# A nanobody against a putative quinol monooxygenase

The starting design is a 112-residue nanobody modelled against a putative quinol monooxygenase from Maridesulfovibrio sp.

Target: MTARIKAKSGCVDELRARLEKSVGGCAGQEGLLIYYLHQDKDDPALFMVYGHFSSEASYRMHMDSELLRKTYDDIVGLVESLPEVKFWTMLEKTGV

Starting nanobody: EVQLVESGGGLVQAGGSLRLSCVASGIDLSNGYLAWYRQPPGNERDWVATISRTKTVYADSVKGRFTVSRDNAKNTLYLQMNSLEPEDTATYYCWDLSYVIWGQGTLVTVSS

Numbering runs sequentially along each chain, not by an antibody scheme. The nanobody sits across a helical stretch of the target and the loop and strand that follow. Its CDR2 gathers hydrogen bonds around target D73 and forms a salt bridge from R53 to target E66. CDR1 and nearby residues cover the target's Y72, V76 and L82, while CDR3 reaches target R60, V85 and F87.

Every structure and binding outcome here comes from prediction rather than experiment. Each round mutates the parent sequence, the best design so far, and is judged against it.

## The loops along the helical face

Round 1 introduces T54E + S98E, which is predicted to be severely damaging. In the parent, binder T54 hydrogen-bonds to target D73 and binder S98 to target R60. The mutant has no reliable placement, so its contacts cannot be read. A plausible cause is that E54 replaces a hydroxyl with a negative charge beside an aspartate, though E98 may contribute.

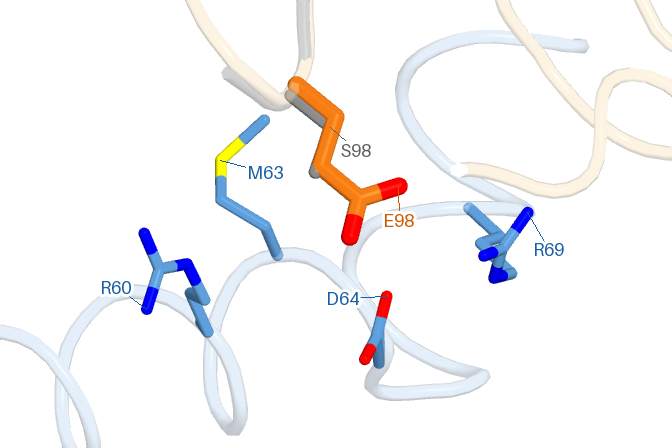
Binder S98E near target R60, M63, D64 and R69, with the old side chain in gray, the new one in orange and target residues in blue. Only one of the repeated predictions is pictured each time, with dashes for its possible hydrogen bonds; some don't hold up in repeat predictions, and the text doesn't count them.

In round 2, N31D + Y33V is predicted to be advantageous and becomes the parent sequence. Binder D31 lies against target R69 as the asparagine did, now offering a complementary charge. The smaller V33 keeps target Y72 and L82 but releases V76. Hydrogen bonds appear from binder S30 to target R69 and binder S98 to target D64, suggesting that the loops settle better. Neither mutation can be credited alone.

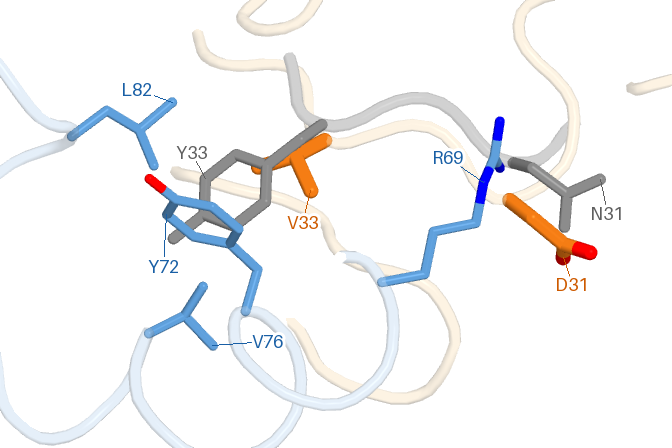
Binder Y33V and N31D with target R69, Y72, V76 and L82.

G32A + R53T, in round 3, is predicted to be very damaging, and no dependable pose emerges. Binder G32 only grazes target R69, but glycine permits backbone shapes that alanine resists. Threonine at 53 cannot reproduce the arginine's salt bridge to target E66. Either change could unseat the loops.

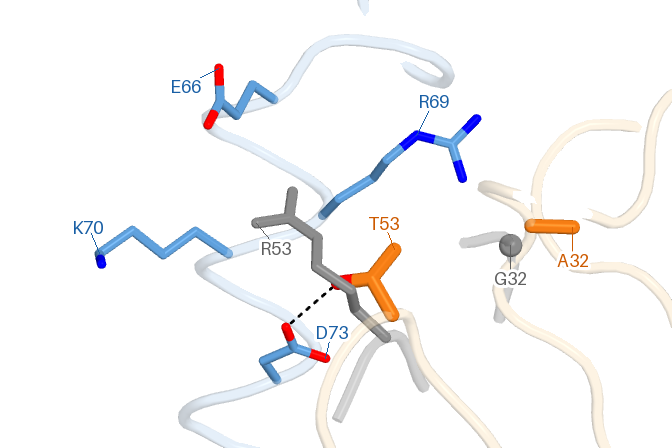
Binder R53T and G32A near target E66, R69, K70 and D73.

Round 4 brings S98W + Y99K, with a strongly damaging predicted effect. Binder S98 had bonded to target R60 and D64, and Y99 had rested on R60. Again the complex cannot be placed with confidence. Tryptophan may crowd a polar site, while lysine brings positive charge toward an arginine.

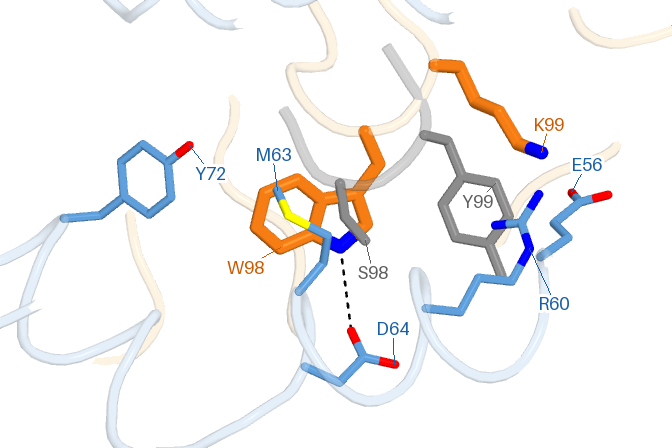
Binder S98W and Y99K near target E56, R60, M63, D64 and Y72.

For R53S + V57G in round 5, the prediction is damaging. Binder S53 hydrogen-bonds to target D73, but the bridge to E66 is gone, and G57 gives up most of valine's contact with target V76. CDR1 also loses contacts with target R69 and L82. Shortening both side chains probably leaves CDR2 less well anchored.

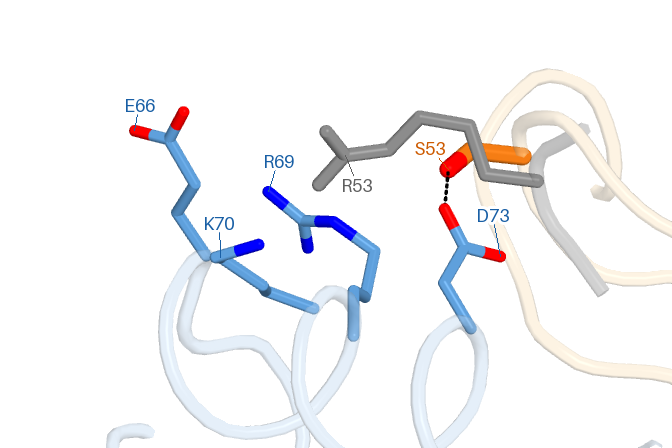
Binder R53S with target E66, R69, K70 and D73.

## The edges at K8 and R60

Round 6 pairs V57S + S98Q, predicted to be advantageous, and both are carried forward. Binder S57 still touches target V76, and its hydroxyl adds hydrogen bonds to that residue's backbone and to target K8. Binder Q98 trades serine's bonds for one to the backbone of target R60, and its longer side chain lies against R60 and M63. In the framework, Y37 gains a bond to the backbone of target L82, and W47 meets target K8 and E80. Neutral polar groups seem to suit these edges.

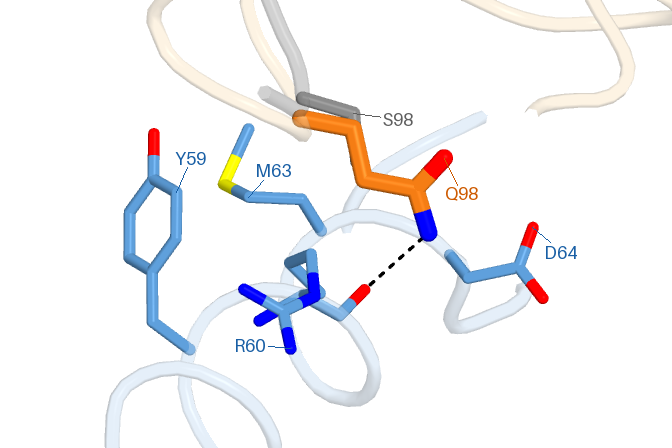
Binder S98Q with target Y59, R60, M63 and D64.

## The hydrophobic patch around Y72

S52T + L97I is predicted to be damaging in round 7. Binder T52 keeps serine's hydrogen bond to target D73 and adds contact with V76. Isoleucine at binder 97 reaches target V85 but loses M63, which leucine touched. Binder W47 and S57 both let go of target K8.

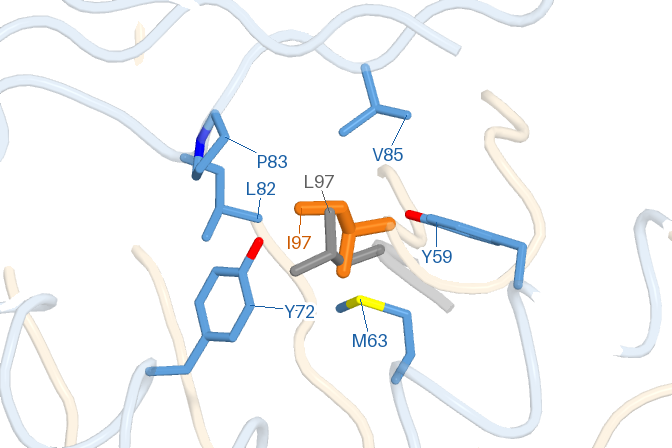
Binder L97I with target Y59, M63, Y72, L82, P83 and V85.

Round 8, L97I + V100R, also gives a damaging prediction. Binder I97 again loses target M63, and this time its backbone bond to Y59 as well. Binder V100 had covered target Y59, V85 and F87, whereas R100 retains just F87. With L97I common to both rounds, isoleucine's branch close to the backbone may be a poor fit here.

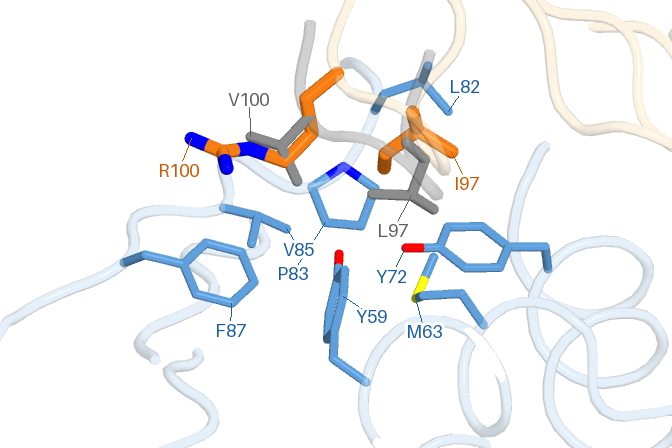
Binder L97I and V100R with target Y59, M63, Y72, L82, P83, V85 and F87.

## Polar and nonpolar contacts around D73 and V76

In round 9, D31P + K55N is predicted to be highly damaging. In the current parent, binder D31 forms a salt bridge with target R69; proline can only lean on that residue, and it restricts the loop. Binder N55 bonds to the backbone of target D73, but lacks the positive charge that lysine held nearby. Binder R53 also loses a salt bridge to D73. Weaker charge pairing is a likely explanation.

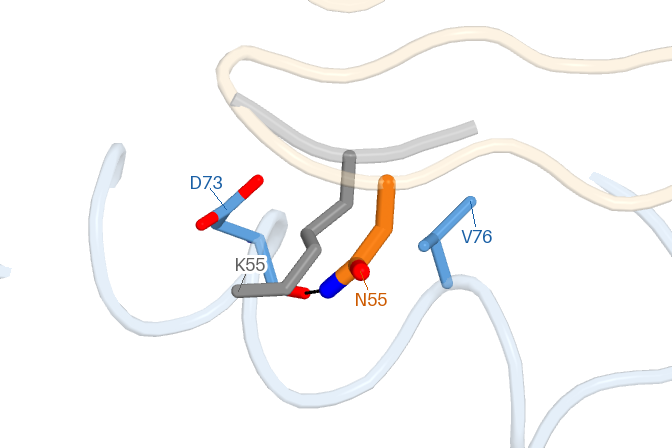
Binder K55N with target D73 and V76.

Round 10 installs V33M + T50M, and the predicted result is severely damaging. Both methionines touch more of the target: binder M33 adds V76 and P83, and M50 adds V79 and S81. Yet binder Y37 and S57 lose their hydrogen bonds to the target backbone. The extra bulk may prop the surfaces apart, so more contact need not mean a better fit.

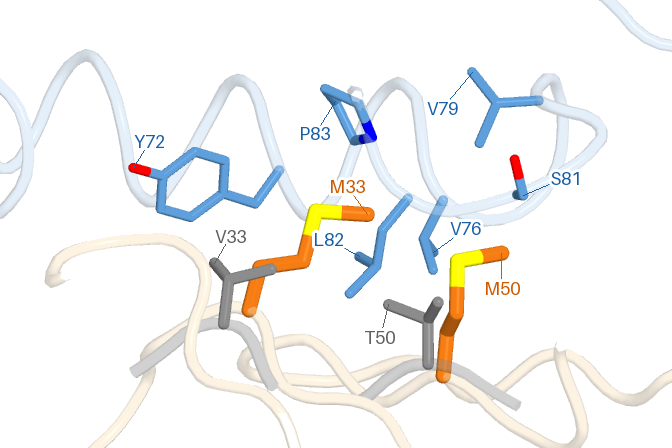
Binder V33M and T50M with target Y72, V76, V79, S81, L82 and P83.

Q98D + Y99F follows in round 11 and is predicted to be very damaging. Binder F99 rests on target R60 much as tyrosine did. D98, however, leaves target R60 and M63 for a salt bridge with R69, and the backbone bond from binder L97 to target Y59 disappears. The new ion pair may pull CDR3 out of position.

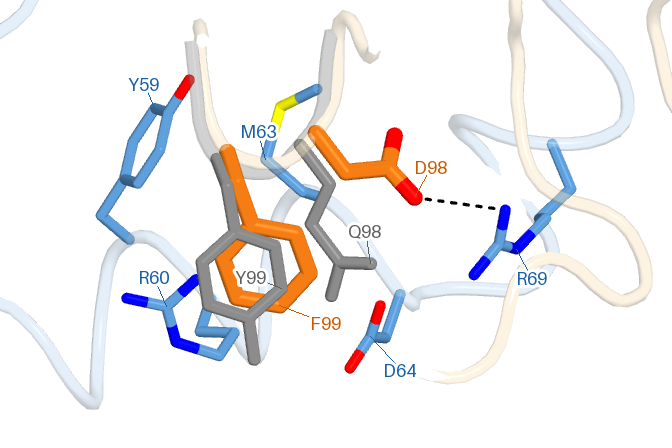
Binder Q98D and Y99F with target Y59, R60, M63, D64 and R69.

With S52A + S57G, round 12 is predicted to be damaging. Binder A52 stays against target Y72 and D73 but cannot hydrogen-bond to the aspartate. G57 loses the bonds to target K8 and V76 and scarcely reaches the surface. The two hydroxyls appear useful, although their contributions cannot be separated.

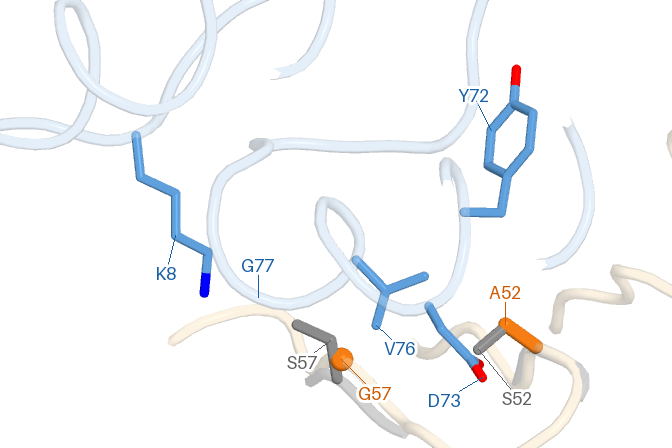
Binder S52A and S57G with target K8, Y72, D73, V76 and G77.

Round 13 tries T50S + S52Y, a strongly damaging pair by prediction. Binder S50 loses target V76, while Y52 keeps a hydrogen bond to D73 and extends to L82. The whole pose shifts, breaking the bridge from binder D31 to target R69 and bringing binder K55 near the like-charged target K8. The ring is probably too large for serine's place.

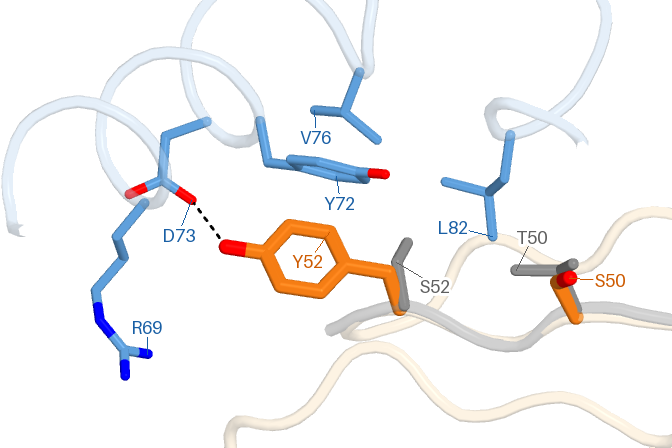
Binder S52Y and T50S with target R69, Y72, D73, V76 and L82, the old binder being laid onto the new pose.

## CDR3 between R60 and F87

Y58H + Y99D, in round 14, is predicted to be highly damaging. Either residue at binder 58 only brushes target K8. Binder D99 replaces the ring's contact with target R60 by a salt bridge, but binder D31 and R53 lose their bridges to target R69 and D73, and L97 loses its bond to Y59. An exposed ion pair competes with water and may not repay those losses.

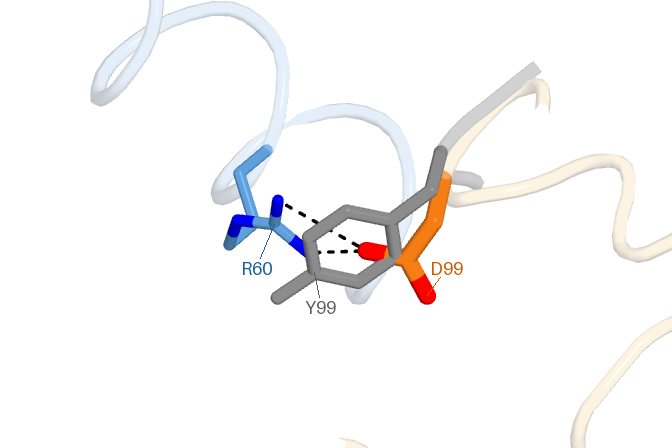
Binder Y99D with target R60.

In round 15, T50M + Q98D is likewise predicted to be severely damaging. Binder M50 again spreads onto target V79 and S81, and binder Y37 again loses its bond to target L82. D98 stays by target R60 and M63 this time, but sits close to the negative D64. Crowding and repulsion are both plausible causes.

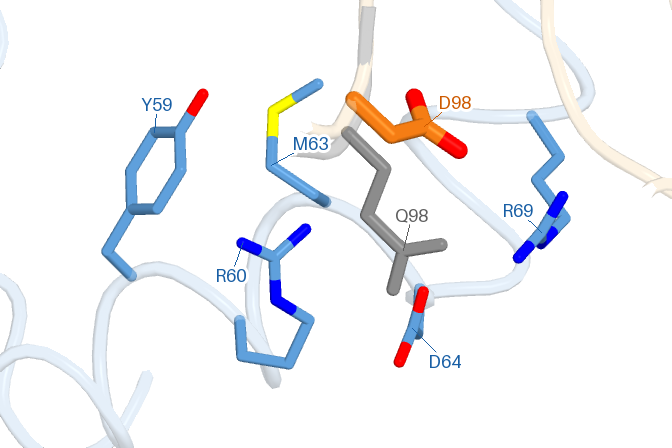
Binder Q98D with target Y59, R60, M63, D64 and R69.

Round 16 combines S52T + V100R, which is predicted to be advantageous and becomes the new parent sequence. Binder T52 keeps the bond to target D73 and fits more fully against D73 and V76. R100 preserves valine's contacts with target Y59, V85 and F87, presumably through its long aliphatic stem. Binder L97 gains target L82 and V85, while V33, A35 and Y37 release L82. Each mutation fared poorly alongside L97I, which strengthens the inference that isoleucine caused those setbacks.

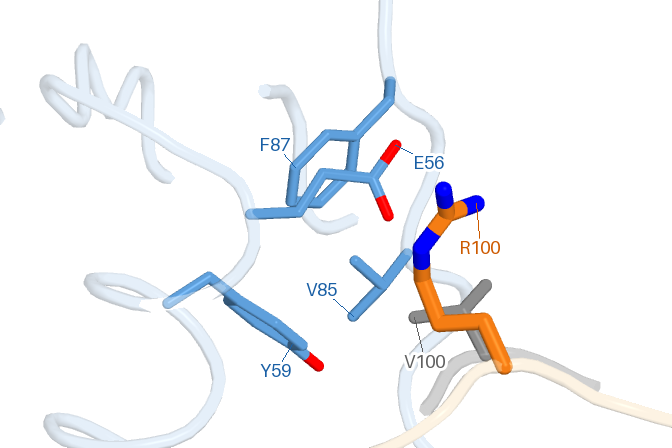
Binder V100R with target E56, Y59, V85 and F87.

## The reach toward E66

For round 17, R53H + L97A is predicted to be damaging. Both binder positions keep their backbone hydrogen bonds, to target D73 and Y59 respectively. But H53 loses the bridge to target E66, and A97 gives up leucine's contacts with target M63, Y72, L82 and V85. Backbone bonds apparently cannot make up for these side chains.

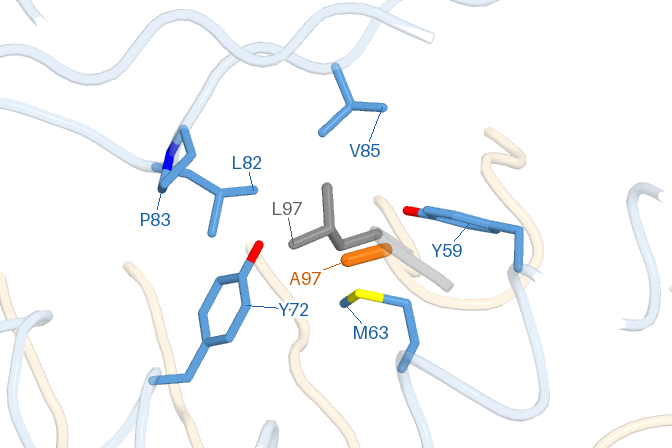
Binder L97A with target Y59, M63, Y72, L82, P83 and V85.

A35V + R53W is predicted to be very damaging in round 18, so the parent stays. Binder V35 closes on target L82, which alanine hardly reached. W53 lies across target E66, R69 and K70 but has no charge to pair with the glutamate. Binder S57 and L97 lose their bonds to target V76 and Y59, suggesting that the added bulk disturbs the fit.

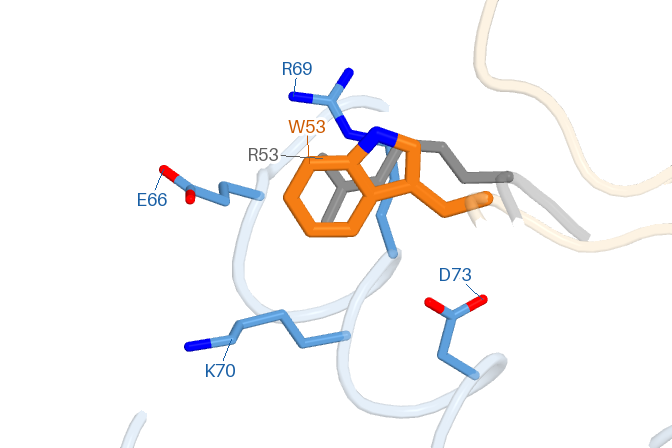
Binder R53W with target E66, R69, K70 and D73.

## What the target asks of a binder

The best design overall comes from round 16 and carries N31D + Y33V + S52T + V57S + S98Q + V100R. Its interface is modelled with confidence, and it is predicted to be far better than the start.

Final nanobody: EVQLVESGGGLVQAGGSLRLSCVASGIDLSDGVLAWYRQPPGNERDWVATITRTKTSYADSVKGRFTVSRDNAKNTLYLQMNSLEPEDTATYYCWDLQYRIWGQGTLVTVSS

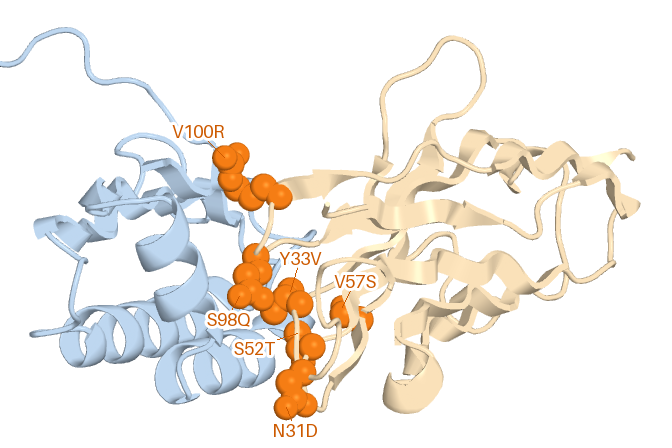
The whole final complex, with the target in pale blue, the binder in pale orange and side chains that differ from the start as orange spheres.

Because mutations came in pairs, preferences at single positions remain inferences. Around target D73 and V76, the predictions favor small hydroxyl side chains at binder 52, 54 and 57, with lysine at 55. They favor arginine at 53 to reach target E66, despite the nearby positive R69; every pair that replaced it fared worse. Aspartate at binder 31 complements that same R69.

Over the target's M63, Y72, L82 and V85, the predictions favor leucine at binder 97, with compact residues at 33 and 50. Target R60 is best met by a neutral glutamine at 98 and tyrosine at 99. Arginine at 100 can cover target Y59, V85 and F87 when leucine occupies 97.

The predictions argue against acidic residues at binder 54, 98 and 99, added bulk at 50 and 52, glycine at 57, and isoleucine or alanine at 97. They favor a close, complementary fit over extra contacts or salt bridges that displace existing ones.